The target is an acyl carrier protein from Desulfuromonadales.

Target sequence: MTTHSFAKDIDETTENHQRITKRFVQILNEQWGIDKEKVSGESYFLRDFGADSLDVIELVMALEEDFDIEIYDAEWEKITTVNSVIELIIDKEDRRYYRLY

Starting minibinder sequence: PSPEERKRVLYARLRVAIPRVREIDREFAAGIGGAARKYREVIEAFEPDAGGTTARIFLAVVREKLAEAL

A model of the two together, with the target as the first chain:
């Protein structure tokens, strides 16, 4: 059983979210040239950034390598918005740390 | 080979195959003939050793492009 304190969960969750968000936005800038100032959590890759399906494959490869995670078939439907990807990465990192179940 | 080694090989293959598909996309958009044949060649060259989620999705994407070019 992993142990969490309320204060620890808040601090680590906020730091992890900020770290992941910052790195992901940097990947979008590096891969697709997206201005960091124009990225919002509700941005859609296809609609708002003009990404095509091959762009999404390249993004998935970059995410898996950078965050050391594996993205499965069922999770591909989550590769739609900036927020949905951040949440996916957080979930994948949490499961990696808490594999007691 | 480890799952990490298999992924590295797959990604190396994708890093070659995706630019090739991009080249075919540009030719198709420019009205240059032969896109369907070229997409089919990519699928046939890639598919025999392809495994895993990303490979399956890549092939599905190129098959959709092939259908559009027919």
């Amino acid at each position: 059983m992993t142990t969490h304190s309320f204060a620890k969960d808040i601090d680590e969750t906020t730091e992890n979210h900020q770290r992941i968000t910052k790195r992901f936005v940097q990947i979008l800038n590096e891969q697709w040239g997206i201005d960091k100032e124009k990225v919002s959590g509700e941005s859609y890759f296809l609609r708002d950034f003009g990404a095509d399906s091959l762009d999404v494959i390249e993004l998935v490869m970059a995410l898996e390598e950078d965050f050391d995670i594996e993205i499965y078939d069922a999770e591909w439907e989550k590769i739609t918005t900036v927020n949905s990807v951040i949440e996916l990465i957080i979930d994948k990192e949490d499961r990696r740390y808490y594999r007691l179940y | 080979p480890s799952p990490e080694e298999r992924k590295r090989v797959l990604y190396a293959r994708l890093r070659v195959a995706i630019p090739r598909v991009r080249e075919i996309d540009r030719e198709f958009a420019a009205g240059i003939g032969g896109a369907a044949r070229k997409y089919r060649e990519v699928i046939e060259a890639f598919e025999p050793d392809a495994g895993g989620t990303t490979a399956r999705i890549f092939l599905a994407v190129v098959r959709e492009k092939l259908a559009e070019a027919l």

Every structure and binding outcome here comes from prediction, and none has been measured.

The first step pairs R15P with K65L, and what they produce is far weaker predicted binding. Arg15, in the binder's first helix, forms a salt bridge with target Glu65, while Lys65, in its third, rests against target Leu54. Neither replacement keeps a stable contact, and the binder docks differently. Proline may also distort the helix, since it cannot donate a backbone hydrogen bond. The starting design stays.

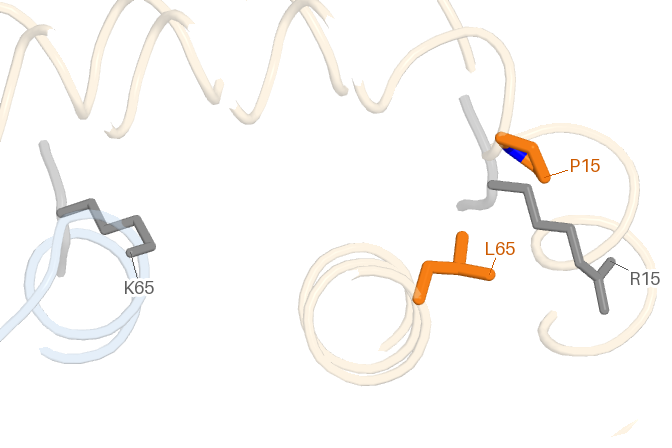
R15P and K65L, with the old binder laid onto the new pose, old side chains in gray and new ones in orange; target residues, blue in close-ups, are too distant to appear here. Here and below, any dashes link polar atoms that lie close in one sampled model; the discussion ignores those that don't recur across predictions.

Should the binder carry I18R and T53L, its affinity is predicted to fall. Ile18, in the first helix, lies against target Leu54, Ile57 and Glu58. Arginine adds a salt bridge to target Asp55 and a hydrogen bond to the Leu54 backbone, but leaves Ile57. In the third helix, Leu53 trades target Tyr72 for Trp76. The binder also loses the salt bridges from Arg22 to target Glu58 and from Arg56 to target Asp73, which may outweigh the gains. Neither substitution is kept.

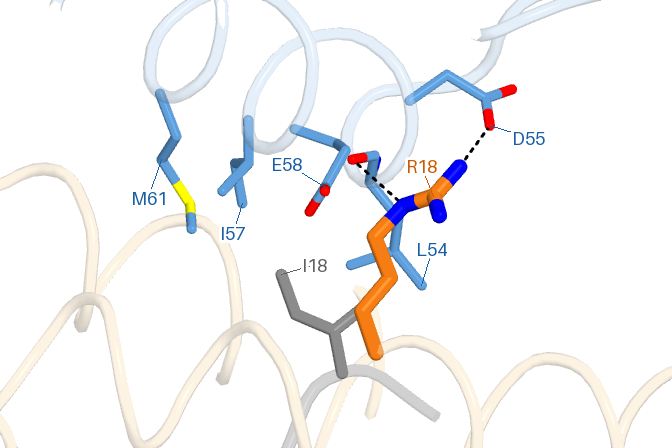
I18R beside target Leu54, Asp55, Ile57 and Glu58.

Next, the I18Y and I57A variant versus the best design so far: the variant is expected to bind far more weakly. Binder Tyr18 hydrogen-bonds to target Asp55 but, like arginine, gives up target Ile57. In the binder's third helix, Ala57 still meets target Ile57 but no longer reaches Trp76. Thinner hydrophobic packing is a likely cause, and the pair is dropped.

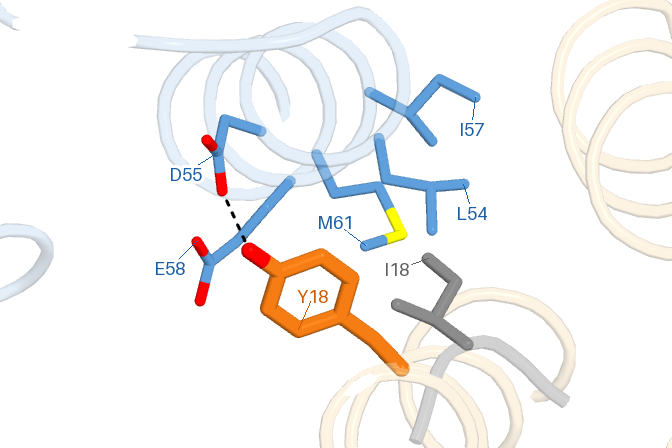
I18Y among target Leu54, Asp55, Ile57 and Glu58.

Here is the prediction for T53R with F58R: binding is sharply down. Binder Thr53 touches target Tyr72 and hydrogen-bonds to Asp73, whereas Arg53 finds no lasting partner. Further along the third helix, Arg58 abandons the phenylalanine's place against target Leu54 and Ile57 for salt bridges with Glu64 and Asp73. Binder Arg56 and Ile57 lose their contacts too. New charge pairs apparently cannot make up for this disruption, and the design stays as it was.

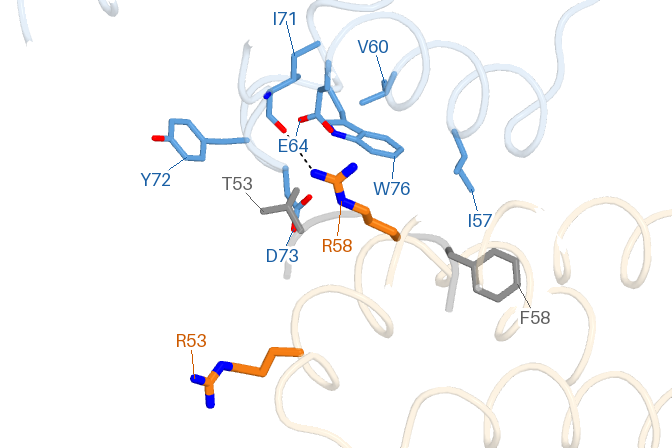
T53R and F58R with target Ile57, Glu64, Asp73 and Trp76.

What T53H and R56H produce is essentially unaltered binding in the model. Binder His53 lies against target Asp73 and Trp76 without the threonine's hydrogen bond, and His56 gives up the salt bridge to Asp73. Binder Lys65 also slips off target Leu54. The polar links to Asp73 may be dispensable, or the new ring contact may offset their loss. With no clear gain, neither histidine is adopted.

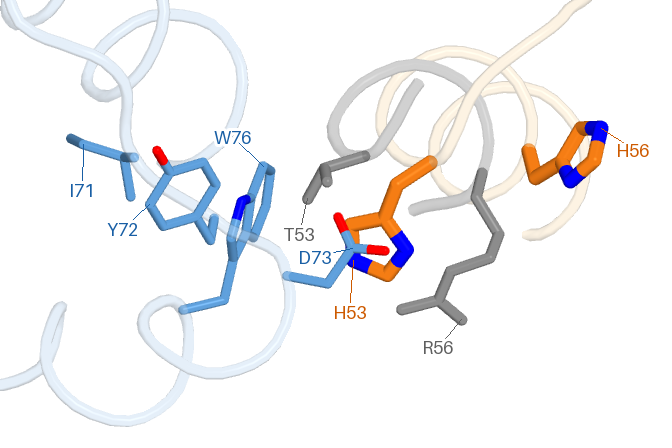
T53H and R56H near target Tyr72, Asp73 and Trp76.

Should the binder take on R22V and I57L, its computed affinity will fall. Arg22, in the first helix, pairs with the target's acidic Asp52, Asp55 and Glu58 and touches Leu54; the short, neutral valine does none of this. Binder Leu57 retains the isoleucine's partners, target Ile57 and Trp76. The lost arginine is thus the likelier cause, although the pair does not isolate it. Both are discarded.

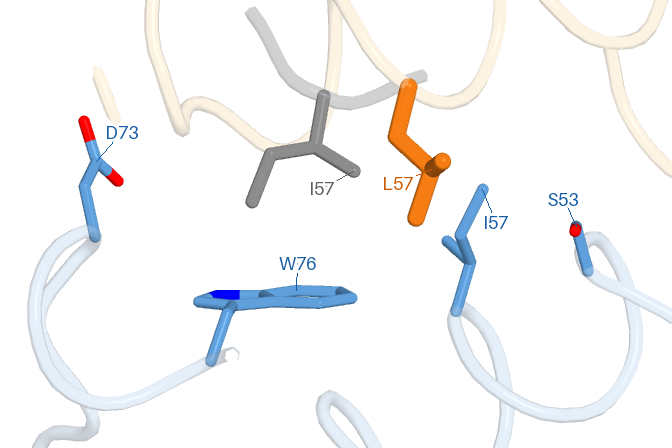
Binder I57L facing target Ser53, Ile57, Asp73 and Trp76.

Now the E44R and E68A variant versus the best design so far: the variant is predicted to bind tighter. Neither binder position 44, in the second helix, nor 68, in the third, holds a contact with the target before or after. Elsewhere, binder Arg15 and Thr54 settle against target Met61, and Arg22 loses its bridge to target Glu58. Direct contacts do not explain the gain, though a more positive binder may suit this acidic target. Both substitutions are carried forward.

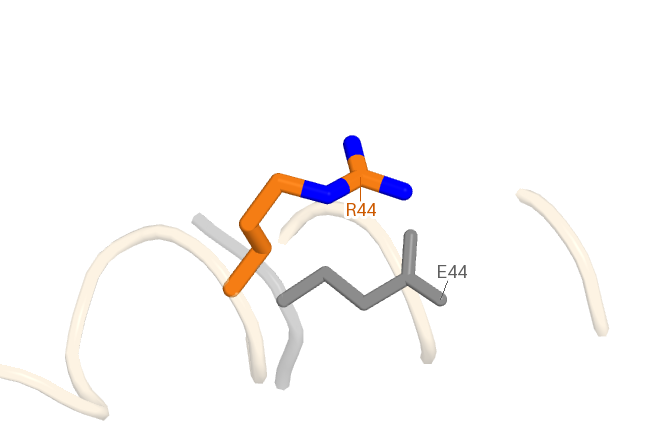
E44R, with no target residue near enough to draw.

The call for adding T53V and K65F is that modelled binding is up. Binder Val53 keeps contact with target Asp73 but sheds the hydrogen bond, along with the threonine's current contacts with Tyr72 and Trp76. Its neighbor Thr54 now reaches target Trp76. Binder Phe65 meets target Leu54 as the lysine did, and its ring may cover that hydrophobic side chain better. Neither substitution can be credited alone, and both join the best design so far.

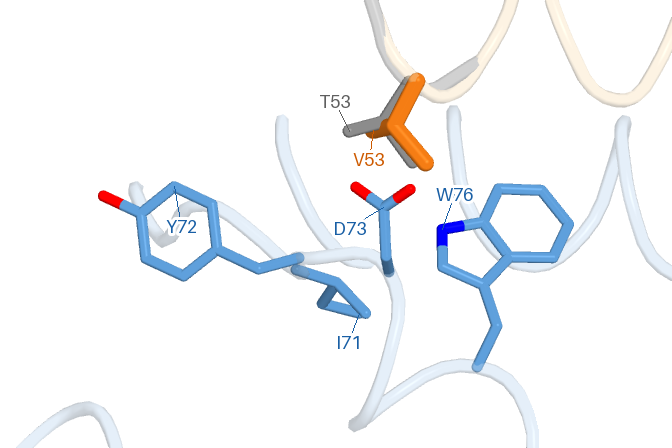
T53V beside target Tyr72, Asp73 and Trp76.

What T54P and I57H produce is much weaker computed binding. Binder Thr54 sits against target Met61 and Trp76, and binder Ile57 against target Ile57 and Trp76. The variant cannot be placed reliably, so its contacts are unknown. A proline in the third helix and a polar ring on a hydrophobic patch are both plausible liabilities, and neither is retained.

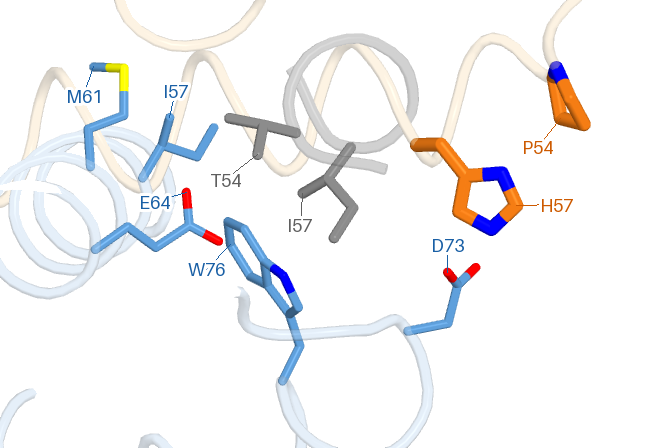
T54P and I57H, laid onto the earlier design's pose, with target Ile57, Met61 and Trp76.

Should P3A accompany I57H, affinity is expected to fall steeply. Pro3, at the start of the binder's first helix, has no stable contact to lose, yet the model again finds no trustworthy docking. Suspicion therefore falls on the shared histidine, which replaces the isoleucine against target Ile57 and Trp76. The pair is set aside.

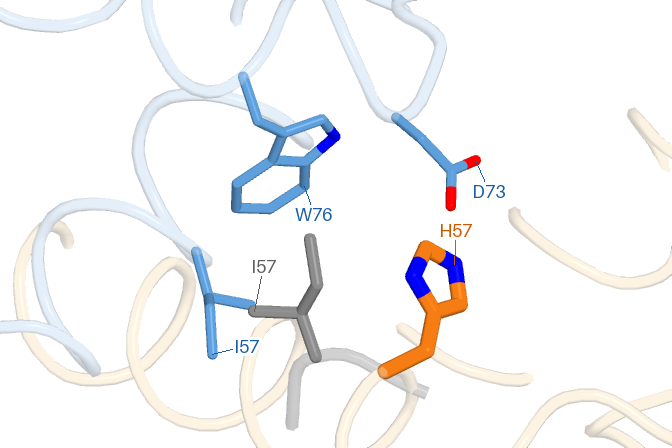
I57H, overlaid on the earlier design's pose, near target Ile57, Asp73 and Trp76.

So, A45Q with I57H versus the best design so far: the variant binds far more weakly in the prediction. Binder Ala45 lies in the second helix and does not engage the target. The variant's placement is uncertain, which fits the idea that histidine is too polar, or poorly shaped, for the surface that binder position 57 covers. Nothing is carried forward.

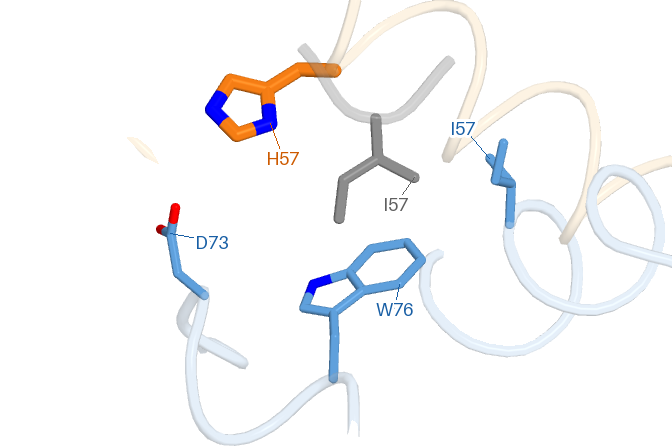
I57H, placed in the earlier design's pose, beside target Ile57, Asp73 and Trp76.

Here is the call for R15Q with R56M: predicted binding is far down. Binder Arg15 touches target Met61 and pairs with Glu65, while binder Arg56 pairs with target Asp73. Both replacements are neutral, and no dependable complex emerges. Because an earlier variant tolerated histidine at 56, losing Arg15 may matter more, though methionine could bring its own cost. Both arginines stay.

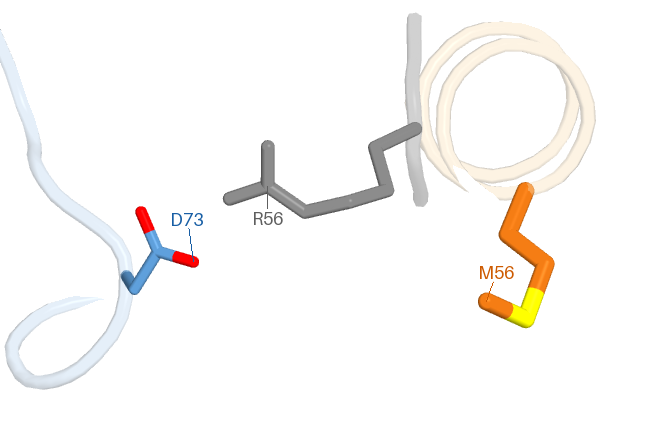
R56M, laid onto the earlier design's pose, opposite target Asp73.

What P48G and I57H yield is far weaker modelled binding. Pro48, in the binder's second helix, makes no regular contact with the target, and the variant's docking is too uncertain to read. I57H has now fared badly alongside several unrelated substitutions, which strongly suggests that it is responsible, even without a test on its own. This pair is also dropped.

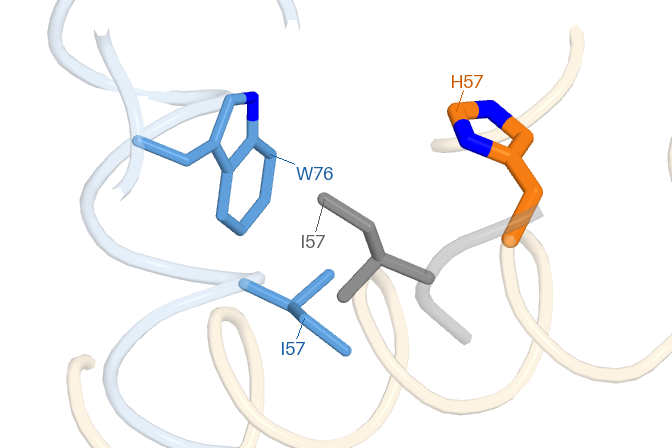
I57H, superposed on the earlier design's pose, with target Ile57 and Trp76.

Should the binder carry L14Y and F58W, its predicted affinity will drop sharply. Leu14, in the first helix, rests on target Met61, and Phe58, in the third, covers target Leu54 and Ile57. Both replacements are bulkier and add a polar group. They may crowd a snug interface, but there is no reliable structure to confirm it, and neither is kept.

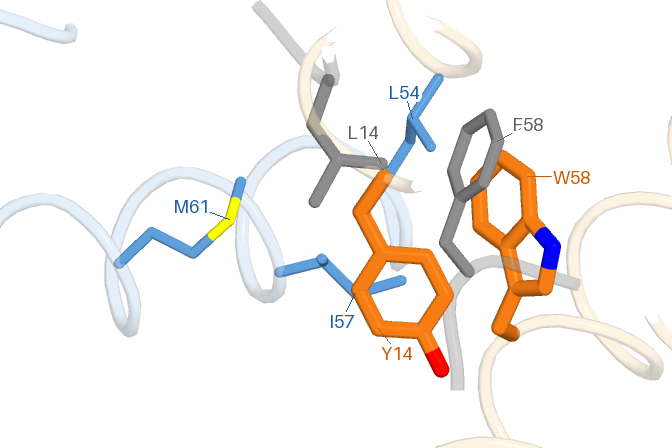
L14Y and F58W with target Leu54, Ile57 and Met61.

Set against the best design so far, the I18P and T54V variant is computed to bind much more weakly. It alters binder Ile18, which meets target Leu54, Ile57 and Glu58, and binder Thr54, which meets target Met61 and Trp76. The new contacts cannot be assigned with confidence. Valine resembles threonine in size, so a proline well inside the first helix is the stronger suspect. Both are rejected.

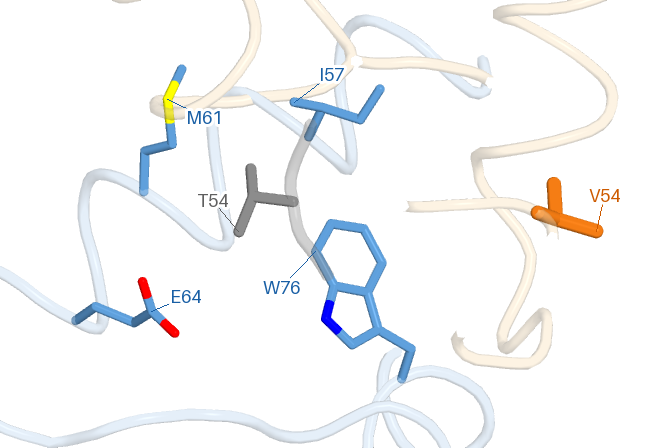
T54V, laid onto the earlier design's pose, near target Ile57, Met61, Glu64 and Trp76.

The prediction for Y11N with L14W is that binding is steeply down. In the first helix, Tyr11 lies against target Met61 and Glu64 and hydrogen-bonds to the latter; Asn11 offers only a hydrogen bond to target Glu65. Binder Trp14 keeps target Met61 and reaches target Ile57, but binder Thr54 and Ile57 lose their respective contacts with those residues. The large ring may displace the third helix while asparagine leaves a gap. Neither substitution is adopted.

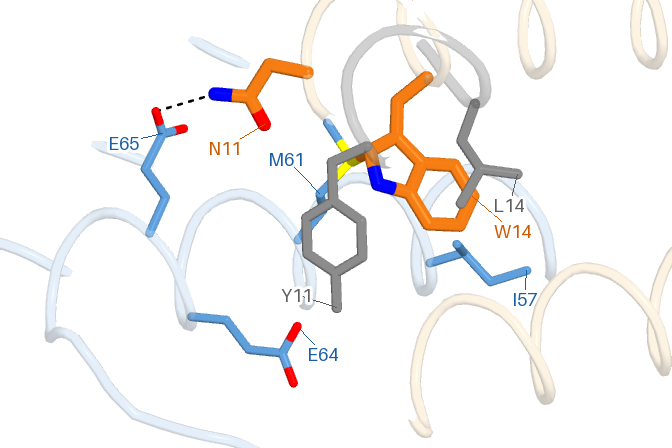
Y11N and L14W beside target Ile57, Met61, Glu64 and Glu65.

The best design overall carries E44R, T53V, K65F and E68A. It is predicted to bind far better than the starting design, and its interface is modelled with confidence.

Final sequence: PSPEERKRVLYARLRVAIPRVREIDREFAAGIGGAARKYREVIRAFEPDAGGVTARIFLAVVREFLAAAL

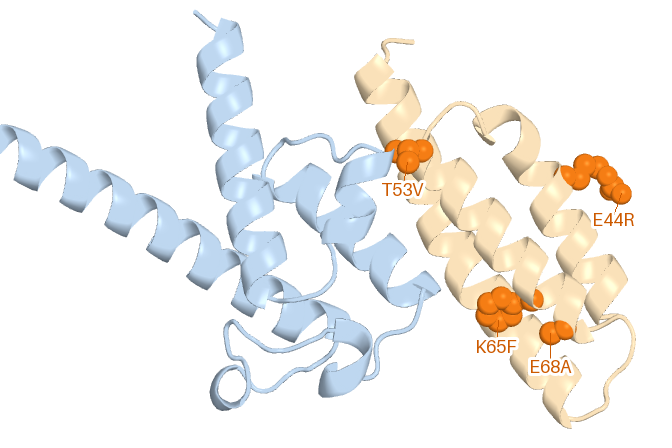
The final complex, with the target in pale blue, the binder in pale orange and the side chains changed by E44R, T53V, K65F and E68A as orange spheres.

The predictions favor a binder that covers the target's hydrophobic Leu54, Ile57, Met61 and Trp76 with closely fitting, mostly nonpolar side chains. The binder's first helix supplies Tyr11, Leu14, Ile18 and Val21, and its third supplies Thr54, Ile57, Phe58, Val61 and Phe65. Binder positions 18 and 57 appear to want a medium-sized aliphatic residue, and position 11 a ring that can also hydrogen-bond to target Glu64. Position 53 is more forgiving and can do without its hydrogen bond.

Around that patch, the predictions favor positive charge facing the target's acids: binder Lys7 to target Glu64, Arg15 to Glu65, Arg22 to Asp52 and Asp55, and, perhaps less critically, Arg56 to Asp73. Replacing binder glutamates outside the interface may help as well.

Because the substitutions come in pairs, what to avoid is an inference. The predictions disfavor proline within the contacting helices, histidine or alanine at binder position 57, larger rings at 14 and 58, neutral replacements for Arg15 and Arg22, and new polar contacts gained at the expense of hydrophobic packing.